Changing a nanobody against an HTH cro/C1-type domain-containing protein

The target, an HTH cro/C1-type domain-containing protein from Rhodobacterales: MKNAETSTNDKYPYAEIGRRLRVLRETTGMNKADYAAICGYNYTRYINWESGHRRMMPDDAIILCEKFGVTLDFIYRGIEAQLPHSLLIAMSSKPRDKATKMSNETPE

The starting nanobody, numbered sequentially along the chain: EVQLAESGGGLVEPGGSLRLSCAASGRTIINDQMGWGRQAPGKQRELVATILINGLPLYVDSVKGRFTISRDNAKNTVYLQMNSLKPEDTAVYYCNARRRTSSGEVESSWGQGTQVTVSS

Predicted structure:
């Protein structure tokens, strides 16, 4: 399924990590700029991590672990077993965009 | 639609303290991410503290350790305790409420603001 329209699969090799970063940010209701500021990140670096263009380095990922109680296993491997329950609820509550179910699930 | 009313601003000397309050009406804030932003003259409004639905407080580095955000859902109110104030903290402070709509977009509401001036 490598519809790399822009050949961006080479450009976005860390998309799964980026998606989990986005889901975490969306639990806060913050846009990327406010979120990067709250986390102490440079904005351009953060948007490259969230898009999957660059891989977030462990030192930067540890900041999220300290702030949100996520784990490196969640960020890098997608393992949710050790996450705080309240965070799991927040991440699973509402689809953050209509694209999650772009088909007929958006109020049809 | 939520209405947010800030209070507690004023003039204070460097090193002083203020406690801002934000009374919400029109809905209960139990399902809102709450926060405080500030806007200094000529600058963009910046979110400086937020408290998530689950009670987790988060701060920008410039205020961490000096500001404390808290919420009282029973009183439908959010607070910002500001200690060790610096002239750089001078700004209009706005309460913020963020909630995800049924369409998945985030609805963000801001109050009218309260002036904080830190000057000798």
């Amino acid at each position: 399924m490598k519809n790399a329209e822009t050949s961006t699969n080479d450009k976005y090799p860390y998309a799964e990590i980026g998606r989990r970063l986005r889901v975490l940010r969306e639990t806060t209701g913050m846009n990327k700029a406010d979120y990067a500021a709250i986390c102490g990140y440079n904005y351009t670096r953060y948007i490259n991590w969230e898009s999957g263009h660059r891989r977030m380095m462990p030192d930067d990922a540890i900041i999220l672990c300290e702030k949100f109680g996520v784990t490196l296993d969640f960020i890098y491997r997608g393992i949710e077993a050790q996450l705080p329950h309240s965070l799991l609820i927040a991440m699973s509550s509402k689809p953050r965009d209509k694209a999650t179910k772009m088909s007929n699930e958006t109020p049809e | 639609e939520v209405q947010l009313a800030e209070s507690g601003g004023g003039l204070v000397e460097p090193g002083g303290s203020l406690r801002l309050s934000c009374a919400a009406s029109g809905r209960t804030i139990i399902n809102d991410q709450m926060g405080w932003g500030r806007q200094a003259p000529g600058k963009q409004r910046e979110l400086v503290a937020t408290i998530l639905i689950n009670g987790l407080p988060l701060y920008v580095d410039s205020v961490k350790g000096r500001f404390t955000i808290s919420r009282d859902n029973a009183k439908n109110t959010v607070y910002l305790q500001m200690n060790s104030l610096k002239p750089e903290d001078t700004a209009v402070y706005y309460c913020n409420a963020r909630r995800r709509t049924s369409s998945g977009e985030v609805e963000s509401s801001w109050g009218q603001g309260t002036q904080v001036t830190v000057s000798s």

All structures and binding effects described here are computed predictions, not measurements.

Step 1 applies R98T/G104D to CDR3 of the starting nanobody. Its Arg98 hydrogen-bonds to the backbone of target Thr28 and Gly29 and lies against Gly29, while its Gly104 only grazes target Pro95. The variant is predicted to bind far more weakly. No reliable bound arrangement emerges. Threonine is probably too short to replace the arginine's hydrogen bonds, although the aspartate may also contribute. The starting sequence remains the working design.

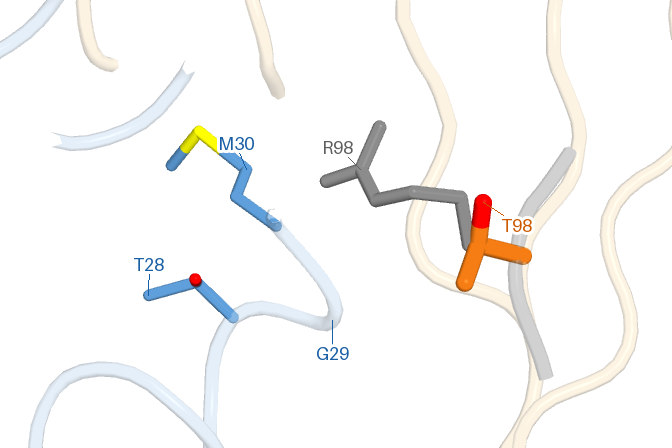
R98T laid onto the earlier design's pose, with the old side chain gray, the new one orange, and target Thr28, Gly29 and Met30 blue. Here and below, any dashes link polar atoms that lie close in one sampled model; a bond that most other predictions lack is treated as absent in the text.

Step 2, R98T/S103T, pairs the same replacement of Arg98 with a change at CDR3 Ser103, which has no lasting contact with the target. The calculation strongly disfavors it, and again the nanobody cannot be placed with confidence. Suspicion falls on the shared R98T, though neither step tests it alone.

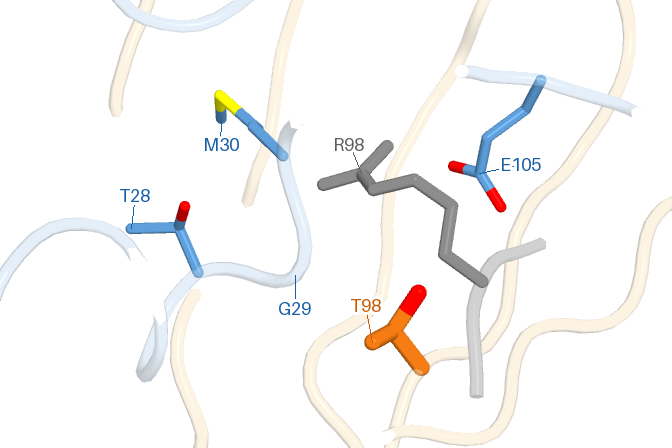
R98T with target Thr28, Gly29, Met30 and Glu105.

Step 3 makes R98L alone, exchanging the side chain that bonds to the backbone of target Thr28 and Gly29 for a hydrophobic one. It underperforms badly in silico. With no dependable complex, new contacts cannot be read, but the loss belongs to this position. Arginine can donate hydrogen bonds to backbone carbonyls where a target helix gives way to a loop, and leucine's inability to do so is a likely cause.

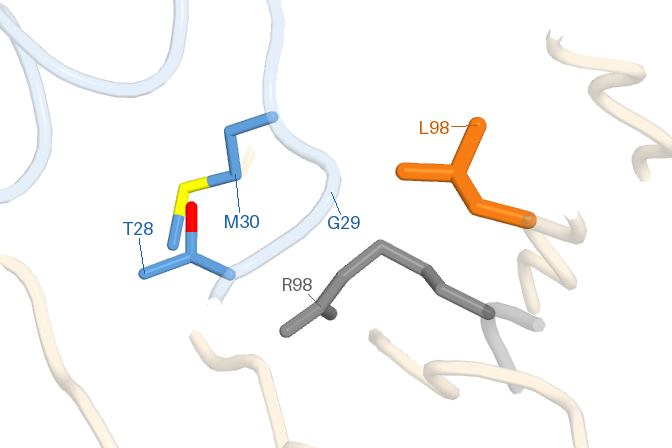
R98L with target Thr28, Gly29 and Met30.

Step 4 moves to CDR2 with L52R/L58T. Nanobody Leu52 rests on target Thr28, and Leu58 sits against target Ile38, Lys67 and Phe68. Predicted binding is much weaker, and the variant finds no convincing placement. One change brings a charge into a nonpolar contact and the other shortens a leucine on a largely hydrophobic patch, so either could be responsible.

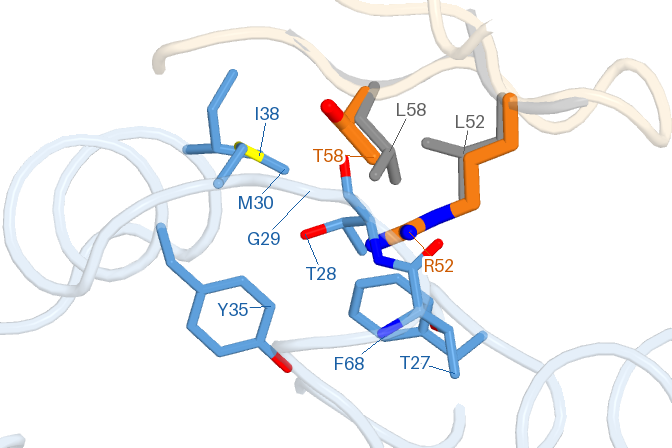
L52R/L58T laid onto the earlier design's pose, with target residues including Thr28, Ile38 and Phe68.

Step 5, L52S, changes only the CDR2 leucine that rests on target Thr28. The calculation disfavors it by a wide margin and leaves the binding arrangement uncertain. Serine is small and polar where the arginine of step 4 is long and charged. Both results fit the idea that this spot needs a nonpolar side chain to cover the threonine.

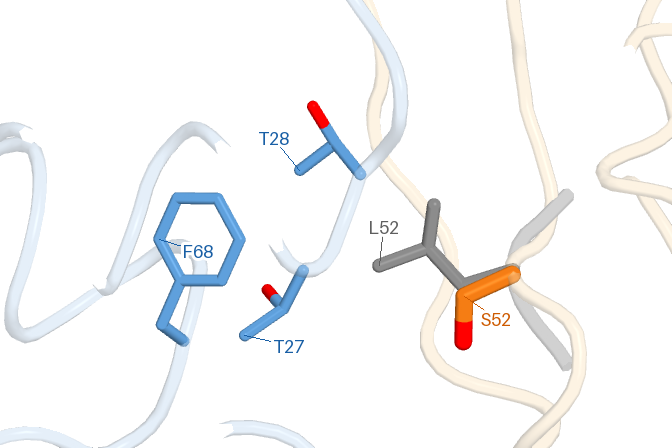
L52S with target Thr27, Thr28 and Phe68.

Step 6 is N54K, at a CDR2 asparagine that just brushes target Ser86. The variant is predicted to bind far more weakly. The lysine brushes Ser86 in the same way, so the contacts do not explain the drop. Its length or positive charge may be unwelcome, since the target's nearby tail is rich in basic residues.

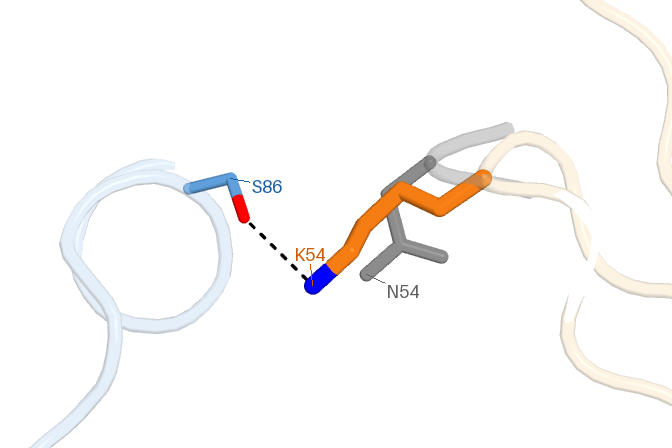
N54K with target Ser86.

Step 7 combines L56Y/R100L. Leu56 in CDR2 makes glancing contact with target Lys67 and Phe68, and Arg100 in CDR3 hydrogen-bonds to the backbone of target Glu26. The pair underperforms heavily in silico and yields no trustworthy complex. Leucine cannot supply that side-chain hydrogen bond, and tyrosine may crowd the CDR2 edge, but the two effects cannot be separated.

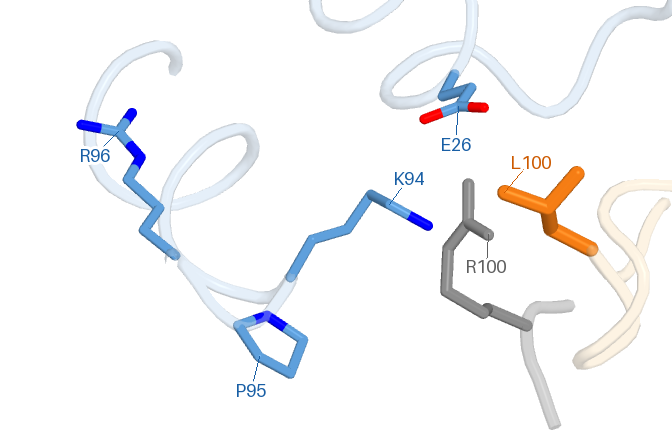
R100L with target Glu26, Lys94, Pro95 and Arg96.

Step 8, L58V/R100Y, alters the nanobody leucine lying against target Ile38, Lys67 and Phe68, along with the arginine bonded to the Glu26 backbone. It is strongly disfavored by the calculation. The nanobody has no well-defined position on the target. Valine stays hydrophobic but may not reach across the patch, while tyrosine lacks the arginine's charge and flexibility.

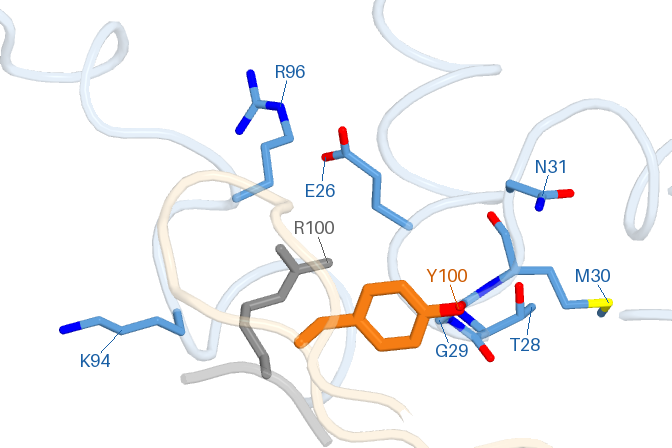
R100Y laid onto the earlier design's pose, with target residues including Glu26, Lys94 and Arg96.

Step 9 tries Y59R/R100W. CDR2 Tyr59 lightly touches target Ile38 and Lys67, and Arg100 is again the partner of the Glu26 backbone. The predicted affinity falls sharply, with no credible docked arrangement. Every replacement of Arg100 so far accompanies a large loss, which suggests that the arginine matters, but each comes with a second change. Here an arginine placed near target Lys67 could also be repelled.

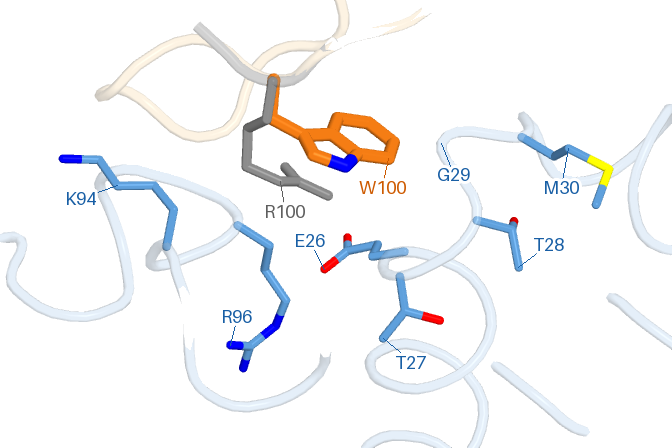
R100W laid onto the earlier design's pose, with target residues including Glu26, Lys94 and Arg96.

Step 10 makes N54S, at the CDR2 asparagine that brushes target Ser86. The variant is predicted to bind more tightly. Serine has the same faint contact, so no new interaction at this position accounts for the gain. Taken with the lysine of step 6, the result suggests that a small, uncharged side chain lets this loop settle more comfortably. N54S is carried forward in the working design.

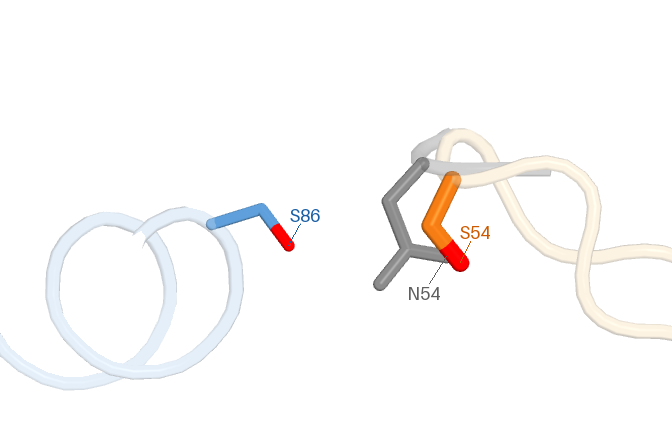
N54S with target Ser86.

Step 11 applies S54P/S103L to that design, in which nanobody Ser54 skims target Ser86 and nanobody Ser103 skims target Arg96. It underperforms in silico. Neither new residue keeps a steady contact with the target. Proline may restrict the CDR2 backbone, or leucine may sit poorly beside the target's charged tail, and the pairing leaves this open. Both serines stay.

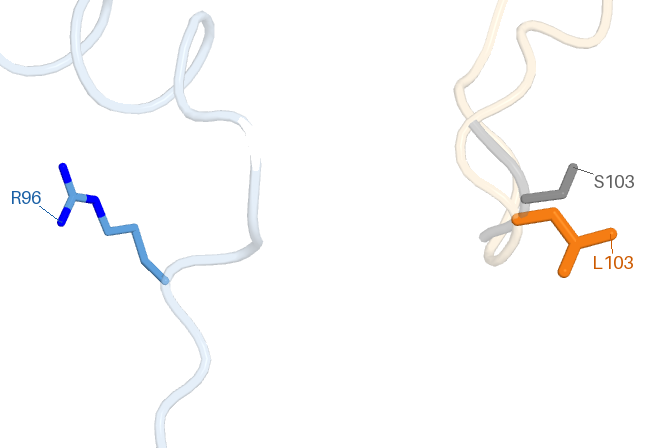
S103L with target Arg96.

Step 12 is L56K. In the working design, CDR2 Leu56 lies against target Phe68. The calculation heavily disfavors the change. The lysine hydrogen-bonds to the backbone of target Glu66 and Lys67 and leans on Lys67 instead of Phe68. Elsewhere, nanobody Gln33 moves its hydrogen bond from the backbone of target Thr27 to that of Thr28, nanobody Thr50 meets target Ile38, and Arg98 gains a salt bridge with target Asp34. However, nanobody Leu47 and Leu52 lose their hold on target Met30 and Thr28, respectively. The added polar bonds apparently do not repay the lost hydrophobic contact.

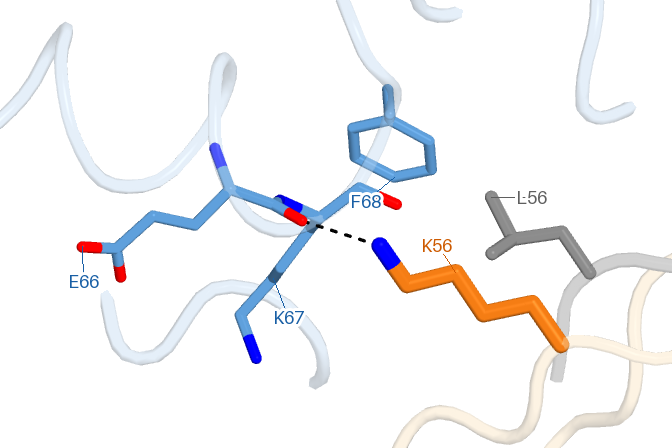
L56K with target Glu66, Lys67 and Phe68.

Step 13, S103G, removes the side chain of the CDR3 serine that skims target Arg96. Predicted binding is essentially unchanged. The glycine makes only a passing contact with target Met102, which suggests that the serine side chain contributes little. The working design keeps Ser103.

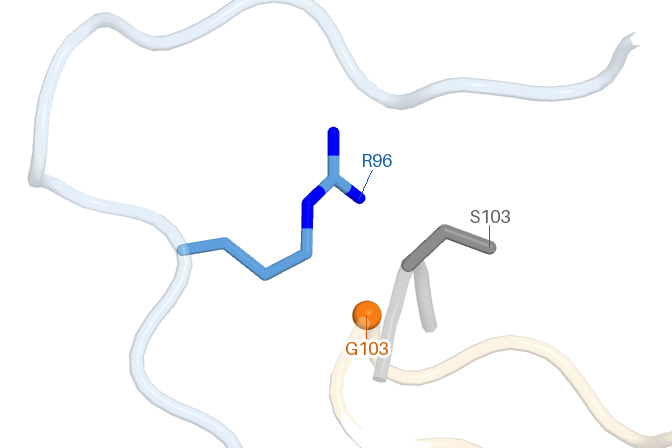
S103G with target Arg96.

Step 14 introduces Q33M/P57T. Gln33 in CDR1 hydrogen-bonds to the backbone of target Thr27 and lies against Thr28, while Pro57 in CDR2 has no persistent target contact. The pair outperforms the working design in silico. Methionine gives up the hydrogen bond and covers both Thr28 and Gly29, and Thr57 still makes no steady contact. A flexible nonpolar side chain may fit this turn of the target better, but replacing the proline could also help by relaxing CDR2, so neither change can claim the gain alone. Both join the working design.

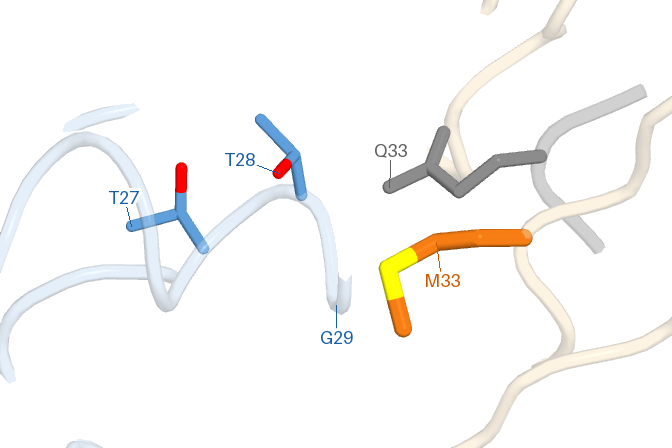
Q33M with target Thr27, Thr28 and Gly29.

Step 15 tests R98A, trimming the CDR3 arginine that lies against target Gly29 and bonds to the backbone of Thr28 and Gly29. The variant is predicted to bind much more weakly. Alanine still touches Gly29, but the hydrogen bonds are gone. Nanobody Met33 also loses Gly29, Thr50 settles against target Met30, and Arg100 trades its bond to the Glu26 backbone for a salt bridge with that residue. As with threonine and leucine, the likely lesson is that contact alone cannot replace the arginine's backbone bonds. Arg98 stays.

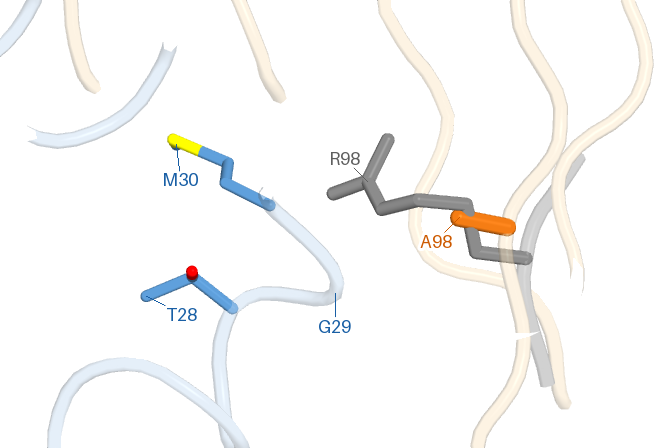
R98A with target Thr28, Gly29 and Met30.

Step 16, T50Y, enlarges a CDR2 residue that only grazes target Met30 in the working design. The calculation disfavors it. The tyrosine makes fuller contact with Met30, but the nanobody shifts on the target. Its Tyr59 gains a backbone hydrogen bond to target Lys67, and Arg98 forms a salt bridge with target Asp34. In exchange, Arg98 loses its bond to the Thr28 backbone and its close fit against Gly29, and framework Val60 leaves target Ala37. The ring probably displaces more useful contacts than it adds, and Thr50 is retained.

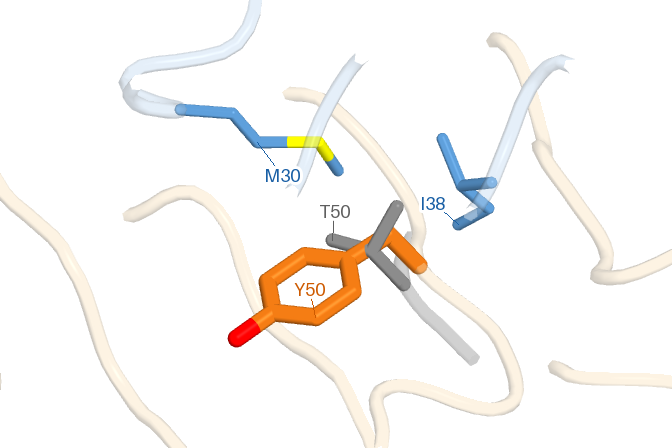
T50Y with target Met30 and Ile38.

Step 17 makes L58Y, at the CDR2 leucine seated against target Ile38, Lys67 and Phe68. It underperforms by a large margin in silico. Tyrosine reaches the same residues, but the binding arrangement moves, with nanobody Thr50 pressing on target Met30 and Leu56 coming away from target Phe68. The ring seems too bulky for this patch. Together with the shorter threonine and valine, which appear only in pairs, this points to a preference for leucine's size and shape. Leu58 is kept.

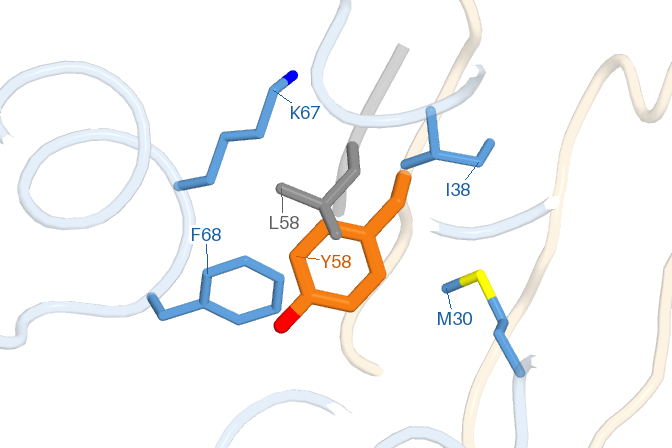
L58Y with target Met30, Ile38, Lys67 and Phe68.

The best design overall is the one from step 14, carrying Q33M/N54S/P57T. It is predicted to bind far more tightly than the starting nanobody, and its interface is modelled with confidence.

Its sequence: EVQLAESGGGLVEPGGSLRLSCAASGRTIINDMMGWGRQAPGKQRELVATILISGLTLYVDSVKGRFTISRDNAKNTVYLQMNSLKPEDTAVYYCNARRRTSSGEVESSWGQGTQVTVSS

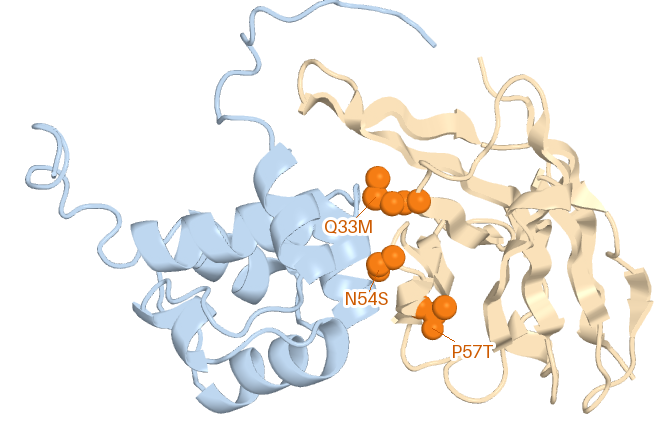
The whole final complex, with the target pale blue, the nanobody pale orange, and side chains that differ from the start as orange spheres.

The predictions favor a binder that grips the backbone at the end of one target helix, from Glu26 to Gly29. Nanobody Arg98, bonded to Thr28 and Gly29, has the clearest support, since both leucine and alanine alone bring large predicted losses. Arg100, which bonds to Glu26 and rests against Pro95 in the final model, also looks worth keeping, although it is never changed alone. Nonpolar side chains complete this part of the interface, with nanobody Leu52 on target Thr28, Met33 on Thr28 and Gly29, and Val106 on Gly29. Met33 is favored only in company with Thr57.

On the neighboring hydrophobic surface, the predictions favor medium-sized aliphatic residues: nanobody Leu58 against target Ile38, Lys67 and Phe68, and Leu56 against Phe68. Framework Leu47 covers target Met30 and Asp34, and framework Val60 covers Ala37 and Ile38, though neither is varied. At the nanobody's edges, serine is preferred at position 54, and serine and glycine serve about equally at 103.

The calculations argue against tyrosine at nanobody positions 50 and 58, lysine at 54 and 56, and serine in place of Leu52. They also caution against valuing a new hydrogen bond or salt bridge for its own sake, because variants that gain one while losing Arg98's backbone bonds or the leucine contacts are predicted to bind more weakly.